# Side-chain choices for an antibody against CpcT

The starting design is an antibody Fv that lies across strands and neighboring loops of the chromophore lyase CpcT/CpeT from Paulinella chromatophora. All structures and binding outcomes here are computed estimates, and none has been measured.

Target: MSASLSQLVHQLSARFNNQQQAFDNPPLYAHIVVNCRPLVHLLPGSLLIEQSYAMDPLKPYRIRVLRAQTRDEKLIIFSYSLSDEQKYWGSVYEPERMLKIEEKDLQAIEGCNYIVRKKNSNFIGEVEPGCRCLVDRKGVTTYIVSKFELTNKGEMRTLDRGHNPVTHEQLWGSLGGVFEFNRTTDFSKEIPYDWIEEWKK

Starting design: VH: QVQLVQSGSELKKPGASVKVSCKASGYTFTSYDMNWVRQAPGQGLEWMGYINPLTGDTTYAQGFTGRFVFSLDTSVSTAYLQISSLKAEDTAVYYCARGFYGGYYEFDSWGQGTLVTVSS VL: DIQLTQSPSFLSASVGDRVTITCRASQGIDYYLAWYQQKPGKAPKLLIYYASTKQIGVPSRFSGSGSGTEFTLTISSLQPEDFATYYCQQDNNWPTFGGGTKVEIK

In silico complex, binder last:
């Protein structure tokens, strides 16, 4: 379990880009950049994630703090929002700004954690069941259906959709299917050795 | 729109072989595992295994190691099930079904099924 | 292998009825359970996965619940097109299917 947690954090610690998919399928897939980078001064497993359109990398449409941990012999990625998100936009490109994020700035997002399994040397994860991960979009509350795969070859695949909590109708998200990202920058060497030692216990 | 179109029904004698095709369209063929599911007449569903279209790696359920072979041709987005040394108990409808990669067995799209009848 | 036991095996109901189908797993499978609908001569259709997540295009009257070893599919107001056989399927390990529940018109 501790080896799997370390591997999960190493594989998450990267910049991902779906450029090939977007170029091959321009009306179906937006060109997205995902940056996921260790917050080395926070609790073990903490990562800053920024998701943006490639044309607007400093204006992410989603910024979160993730914390990968083992709970009850399961791999869980805890999700946190930041108290003043816009203040931190683009911090994933600037380590000095990342260091200014403090534990007190994190607010747990109930129902939005990911339950992760290791299968066939890959990690697969889904947001908690129960339709409880709520996001407001343009005045409408939706629940998120979200799942991902991370391969040991640097591939990441995602599916994300928002649904009406009453009718369960899909209101936004992938219509063409799975987003397919490749690893374009490796941040795994930034992972503190102290985290690795903590996970061996 | 996602479609899985299977080859037509087959009538075979014991000892023969059959190859069922499943042509995929409406999605990136290499992004999803292709699963095979058997349903004998009047019976429930039985997972046979899958093939990863990106790597060609196969996994067979217990009881399907031997006479059953999964293969594919990515140039035409087609998966195949070959059954050799056919037996009467192989009479069934064979479905291909798309699963999300990485060992997700949520079969969100199915072929129409191919009836294979083995009779002397 | 994880065995799934559905109950009832057979159910007779009227249009408008609330229908509940149970699936019990031989061991804990967390939330890794799916439900399928199959009409005669047709392929199965995914309704629910991850215990409670509704597949796109599935009517709101279908819902799933449960975790661990006990799971339920509920149809809140049965419609004429819902007469079919329903299967549960676990996704915790090598997939296995329940024996099915046939829902027929009363």
């Amino acid at each position: 379990m501790s080896a799997s947690l370390s591997q999960l954090v190493h594989q998450l610690s990267a910049r991902f880009n779906n450029q090939q998919q977007a170029f091959d399928n321009p009306p179906l897939y937006a060109h997205i950049v995902v940056n996921c980078r260790p917050l080395v001064h926070l609790l073990p497993g903490s990562l800053l994630i920024e998701q943006s359109y490639a044309m607007d990398p400093l204006k992410p449409y989603r910024i979160r703090v993730l914390r990968a941990q083992t709970r009850d012999e399961k791999l869980i990625i805890f999700s946190y929002s930041l108290s003043d998100e816009q203040k931190y936009w683009g911090s994933v490109y600037e380590p000095e700004r990342m260091l200014k994020i403090e534990e007190k700035d994190l607010q747990a997002i109930e129902g939005c954690n990911y339950i992760v399994r290791k299968k066939n040397s890959n990690f697969i994860g889904e947001v908690e069941p129960g339709c409880r991960c709520l996001v407001d979009r343009k005045g409408v509350t939706t629940y998120i259906v979200s799942k991902f795969e991370l391969t040991n070859k640097g591939e990441m695949r995602t599916l994300d959709r928002g649904h009406n909590p009453v009718t369960h109708e899909q209101l936004w998200g992938s219509l063409g299917g799975v987003f397919e990202f490749n690893r374009t920058t490796d941040f795994s060497k930034e992972i503190p050795y102290d985290w690795i030692e903590e996970w061996k216990k | 729109q996602v479609q899985l179109v299977q080859s037509g029904s087959e009538l075979k004698k014991p000892g023969a072989s059959v190859k069922v095709s499943c042509k995929a369209s409406g999605y990136t063929f290499t992004s999803y595992d292709m699963n095979w599911v058997r349903q004998a007449p009047g019976q429930g569903l039985e997972w046979m295994g899958y093939i990863n279209p990106l790597t060609g790696d196969t996994t067979y359920a217990q009881g399907f190691t031997g006479r059953f072979v999964f293969s594919l041709d990515t140039s035409v987005s087609t998966a195949y099930l070959q059954i050799s040394s056919l037996k009467a108990e192989d009479t069934a409808v064979y479905y291909c079904a798309r699963g999300f990669y990485g060992g997700y067995y949520e079969f969100d799209s199915w072929g129409q099924g191919t009836l294979v009848t083995v009779s002397s | 292998d994880i065995q799934l036991t559905q109950s009832p095996s057979f159910l007779s109901a009227s249009v408008g009825d609330r229908v509940t189908i149970t699936c019990r797993a031989s061991q804990g499978i967390d939330y890794y359970l799916a439900w399928y609908q199959q009409k005669p001569g047709k392929a199965p259709k995914l309704l629910i996965y991850y215990a409670s997540t509704k597949q796109i295009g599935v009517p709101s009257r279908f819902s799933g619940s449960g975790s661990g070893t006990e799971f339920t599919l509920t149809i809140s107001s049965l419609q004429p097109e819902d007469f079919a056989t329903y299967y549960c399927q676990q996704d915790n390990n090598w997939p296995t299917f329940g024996g099915g529940t046939k829902v027929e018109i009363k």

Numbering is sequential along each chain. In CDR-H3, heavy-chain F100, Y101 and Y104 together cover target I124, K147, E149, R157 and V178, while heavy-chain E106 pairs with target K147. Light-chain Y32 and D91 meet target R117.

## 1. Light-chain Y32->E

Light-chain Y32, in CDR-L1, lies against target R117 and hydrogen-bonds to it. In which direction does Y32->E push predicted binding?

Downward, so the starting design remains the current lead. The variant cannot be placed reliably on the target. Glutamate could pair with arginine, but charge alone apparently does not replace the ring's packing.

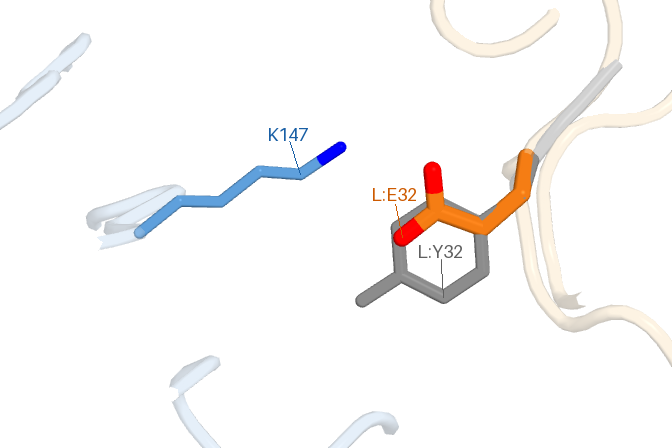
Light-chain Y32->E is shown with target K147, the old binder overlaid on the new pose, with the old side chain gray, the new one orange and target residues blue. Each close-up shows one of several predicted models, with close polar atoms joined by dashes; the text counts only contacts that most of the models share.

## 2. Heavy-chain L54->E

Heavy-chain L54, in CDR-H2, grazes target R157. Relative to the current lead, would L54->E be expected to raise or lower binding?

Lower it, most likely, and leucine stays. No dependable complex emerges, though repulsion from target E149 and E180 is a plausible cause.

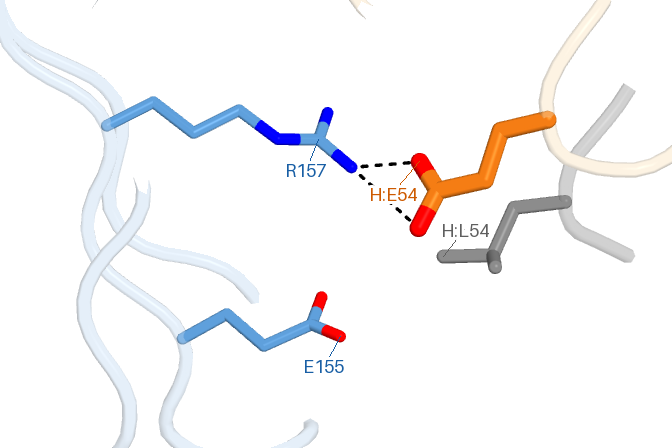
Heavy-chain L54->E is shown with target E155 and R157.

## 3. Heavy-chain L54->R

The same heavy-chain leucine, at the edge of target R157, now becomes positive. Is L54->R likely to make the binder stickier?

Yes, likely stickier, and this variant becomes the current lead. The arginine forms a salt bridge with target E180, which seems to outweigh the like charge of target R157. An acidic neighborhood would also explain the glutamate result.

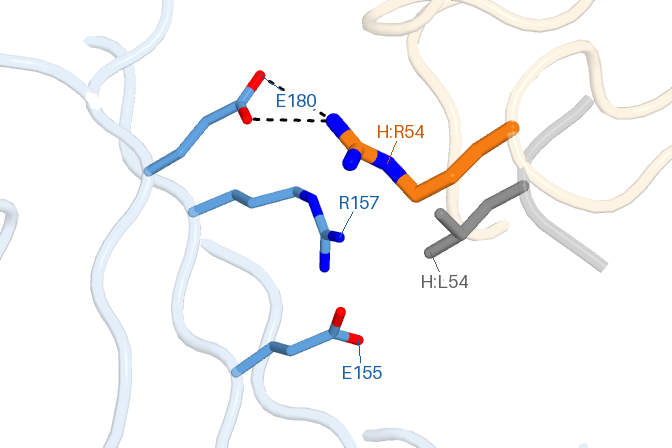
Heavy-chain L54->R is shown with target E155, R157 and E180.

## 4. Heavy-chain Y50->M and Y105->D, light-chain Y32->D

Heavy-chain Y50 (CDR-H2) has no lasting target contact, heavy-chain Y105 (CDR-H3) brushes target K119, and light-chain Y32 rests on target R117. Do these substitutions strengthen binding?

No, predicted binding stays about the same, and none is kept. Heavy-chain D105 forms a salt bridge with target K147, as does light-chain D32 with target R117. The binder shifts, gaining contacts around target L175 and G176 but losing tyrosine packing on target R157 and I124. Gains and losses may cancel.

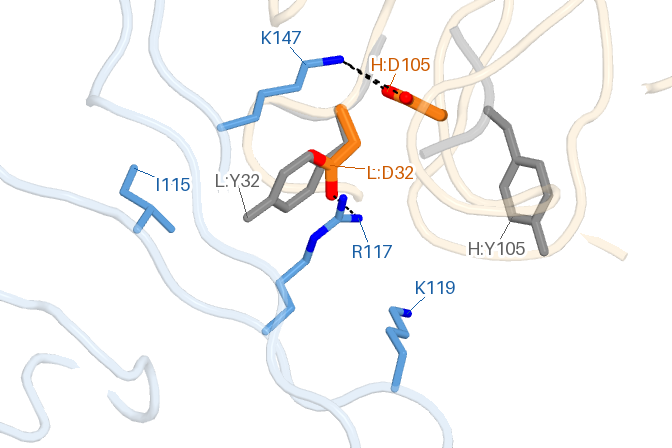
Light-chain Y32->D and heavy-chain Y105->D are shown with target I115, R117, K119 and K147.

## 5. Heavy-chain S31->Y, light-chain T53->L

Heavy-chain S31 (CDR-H1) hydrogen-bonds to target E180, and light-chain T53 (CDR-L2) skims target V145. In which direction do these substitutions push predicted binding?

Sharply downward, so both are dropped. The complex is too uncertain to read. Larger side chains may crowd the interface or cost the serine's hydrogen bond, but neither substitution can be blamed alone.

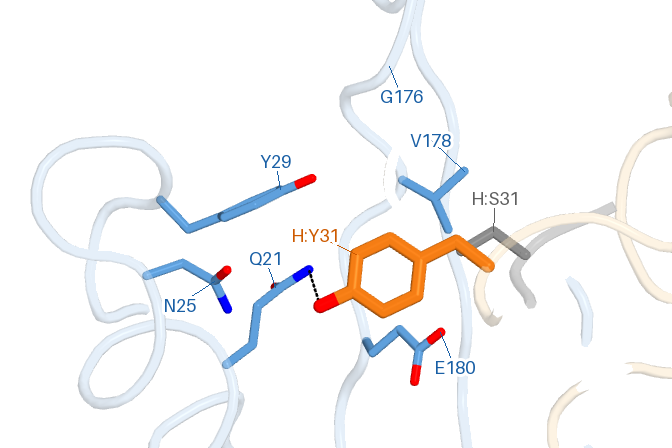
Heavy-chain S31->Y is shown with target Y29, G176, V178 and E180.

## 6. Heavy-chain Y50->F, light-chain Y32->Q and I56->Q

Heavy-chain Y50 lacks a stable contact, light-chain Y32 leans on target R117, and light-chain I56 (CDR-L2) sits against target H163 and L175. Would these substitutions be expected to raise or lower binding?

Lower it, most likely, and the current lead stands. No trustworthy placement results. Losing the light-chain ring would fit variant 1, although its effect is not isolated here.

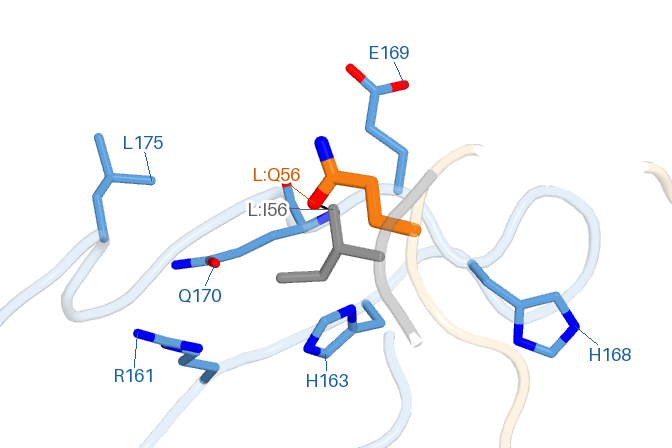
Light-chain I56->Q is shown with target H163, H168, Q170 and L175.

## 7. Heavy-chain Y50->W, light-chain K54->L and I56->S

Heavy-chain Y50 has no consistent partner. In CDR-L2, light-chain K54 rests on target H168, and light-chain I56 on target H163 and L175. Are these substitutions likely to make the binder stickier?

Yes, slightly stickier by prediction, and all three carry forward. Heavy-chain W50 just reaches target N120, light-chain L54 keeps the packing on target H168, and light-chain S56 grazes target Q170. Light-chain Y49 loses its hydrogen bond to target R161. These contacts do not clearly explain the gain.

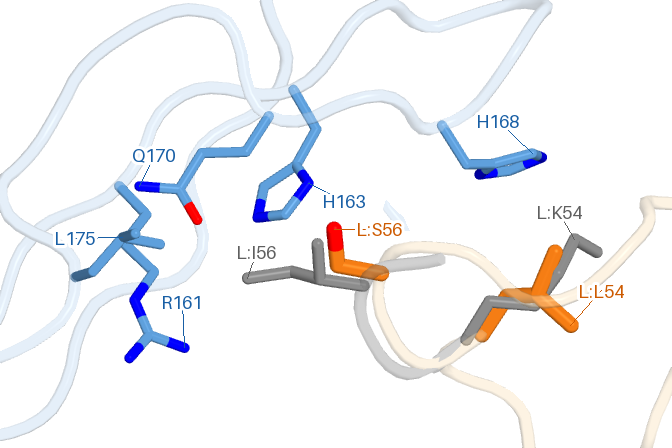
Light-chain I56->S and K54->L are shown with target R161, H163, H168, Q170 and L175.

## 8. Heavy-chain W50->M, light-chain S56->I

Heavy-chain W50 and light-chain S56 only brush target N120 and Q170, respectively. Do W50->M and S56->I strengthen binding?

No, predicted binding gets much weaker, and neither is kept. The variant has no reliable placement, and such faint original contacts do not explain so large a drop.

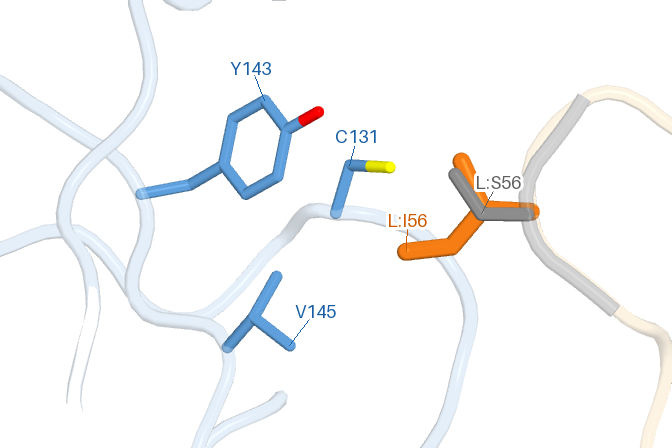
Light-chain S56->I is shown with target C131, Y143 and V145, the old binder overlaid on the new pose.

## 9. Light-chain Y50->R

Light-chain Y50, in CDR-L2, lies across target E126, E128 and P129. In which direction does Y50->R push predicted binding?

Steeply downward, so tyrosine stays. The new contacts cannot be assigned with confidence. Despite its acids, this patch seems to suit a flat ring better than a flexible, positive side chain.

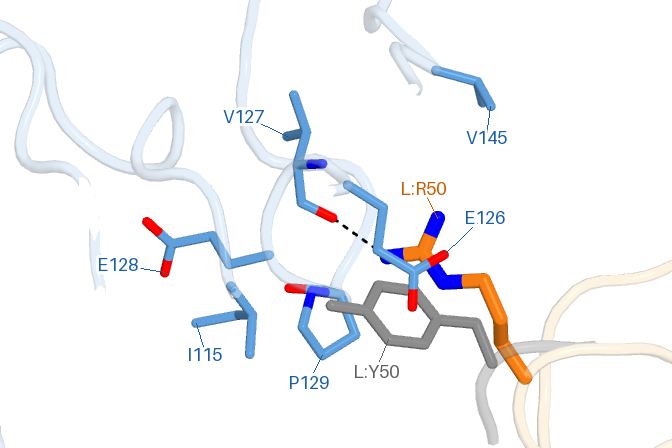
Light-chain Y50->R is shown with target I115, E126, E128 and P129.

## 10. Heavy-chain W50->I, light-chain S56->I

Heavy-chain W50 still skims target N120, and light-chain S56 target Q170. Would isoleucine at both positions be expected to raise or lower binding?

Lower it, most likely, leaving the current lead in place. Heavy-chain I50 finds no lasting partner, while light-chain I56 settles against target H163 and Q170, and contacts appear elsewhere. The added contacts do not account for the decline. As in variant 8, the tryptophan and serine pair fares better, but their contributions cannot be separated.

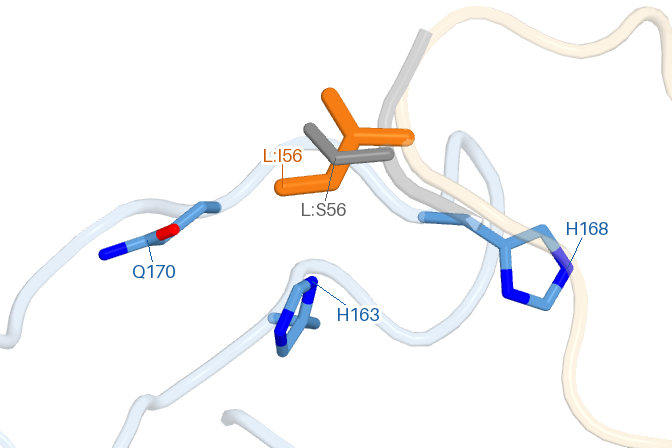
Light-chain S56->I is shown with target H163, H168 and Q170.

## 11. Light-chain D91->M

Light-chain D91, in CDR-L3, forms salt bridges with target R117 and K119 and hydrogen-bonds to both through its backbone. Is D91->M likely to make the binder stickier?

Yes, it is predicted to be far stickier, and becomes the current lead. Methionine keeps only the backbone bond to target R117, and the binder shifts. Heavy-chain F100 gains packing on target F148 and a backbone hydrogen bond to target R157, while heavy-chain Y32 bonds to target R161. Heavy-chain Y101 loses packing on target R157, as does light-chain Y50 on target E128 and P129.

Exposed salt bridges compete with water and can be worth little. Releasing these may allow a better overall fit.

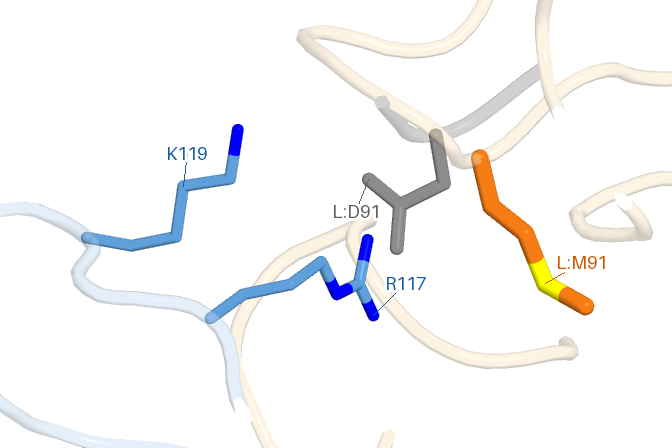
Light-chain D91->M is shown with target R117 and K119.

## 12. Heavy-chain R54->Y

Heavy-chain R54 now pairs with target E149 and lies along target R157. Does R54->Y strengthen binding?

No, modelled binding gets weaker, so arginine stays. Tyrosine only grazes target E155. Elsewhere, contacts with target E180, V178 and K74 are lost, while others form with G176 and P129. Positive charge again appears to suit this position.

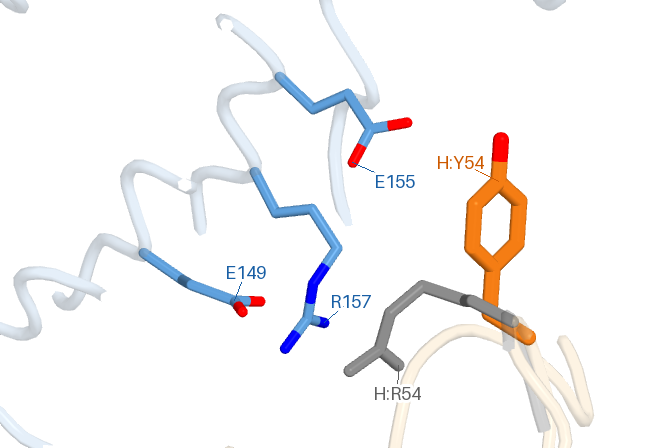
Heavy-chain R54->Y is shown with target E149, E155 and R157.

## 13. Heavy-chain G26->M and Y104->E, light-chain D30->Y

Heavy-chain G26 (CDR-H1) brushes target L175. Heavy-chain Y104 covers target K119 and I124, its backbone bonding to target R117. Light-chain D30 (CDR-L1) pairs with target K74. In which direction do these substitutions push predicted binding?

Nowhere; it stays roughly put, and none is kept. Heavy-chain E104 preserves those contacts and adds salt bridges to target R117 and K119. Light-chain Y30 trades its predecessor's salt bridge for packing on target K74, and heavy-chain M26 has no stable partner. The effects may offset one another.

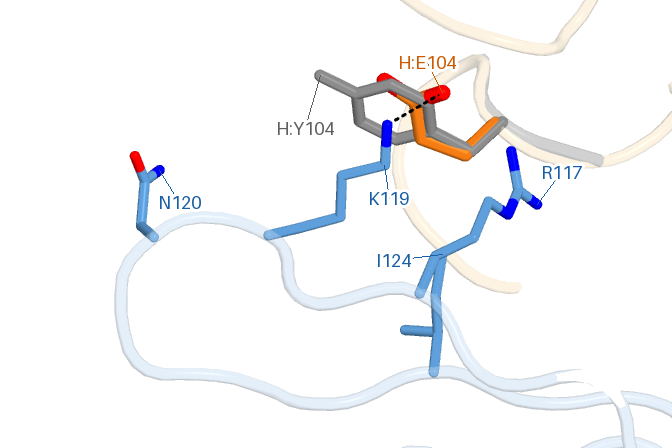
Heavy-chain Y104->E is shown with target R117, K119, N120 and I124.

## 14. Heavy-chain Y32->F, light-chain Y49->I

Heavy-chain Y32 (CDR-H1) hydrogen-bonds to target R161 and rests on target V178. Light-chain Y49, in the framework, skims target V145. Would these substitutions be expected to raise or lower binding?

Neither; binding is likely unchanged, and the current lead holds. Heavy-chain F32 loses the hydrogen bond but nestles against target L159, G176 and V178, while light-chain I49 makes no lasting contact. Added packing, also seen at target L175 and P129, may compensate.

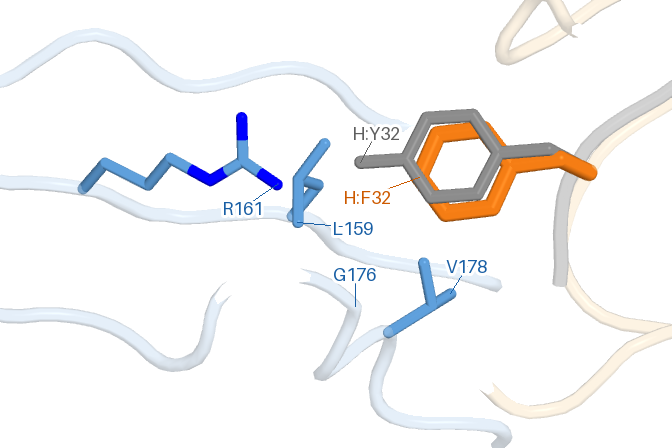
Heavy-chain Y32->F is shown with target L159, R161, G176 and V178.

## What the target wants

The best design is variant 11, predicted to bind far better than the start, with a confidently modelled interface. It carries heavy-chain Y50->W and L54->R with light-chain K54->L, I56->S and D91->M.

Final design: VH: QVQLVQSGSELKKPGASVKVSCKASGYTFTSYDMNWVRQAPGQGLEWMGWINPRTGDTTYAQGFTGRFVFSLDTSVSTAYLQISSLKAEDTAVYYCARGFYGGYYEFDSWGQGTLVTVSS VL: DIQLTQSPSFLSASVGDRVTITCRASQGIDYYLAWYQQKPGKAPKLLIYYASTLQSGVPSRFSGSGSGTEFTLTISSLQPEDFATYYCQQMNNWPTFGGGTKVEIK

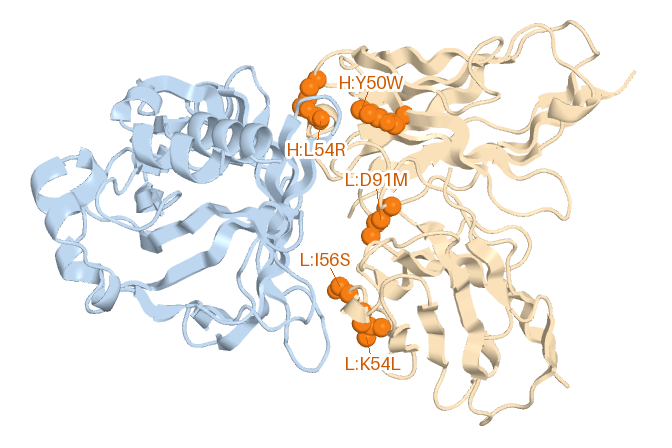
The final complex shows the target in pale blue, the binder in pale orange and side chains that differ from the start as orange spheres.

The predictions favor an aromatic center: heavy-chain F100, Y101, Y104 and Y105 spread over target I124, K147, L159 and V178, with light-chain Y31, Y32 and Y50 around target E126 and R117. They favor arginine at heavy-chain 54, near target E149 and E180, and neutral methionine over aspartate at light-chain 91. Heavy-chain W50 with light-chain L54 and S56 is supported only as a group. Heavy-chain E104 and F32 are each tolerated alongside other substitutions.

The predictions disfavor glutamate or tyrosine at heavy-chain 54, enlarging heavy-chain S31 and light-chain T53 together, and exchanging light-chain Y32 or Y50 for a complementary charge alone.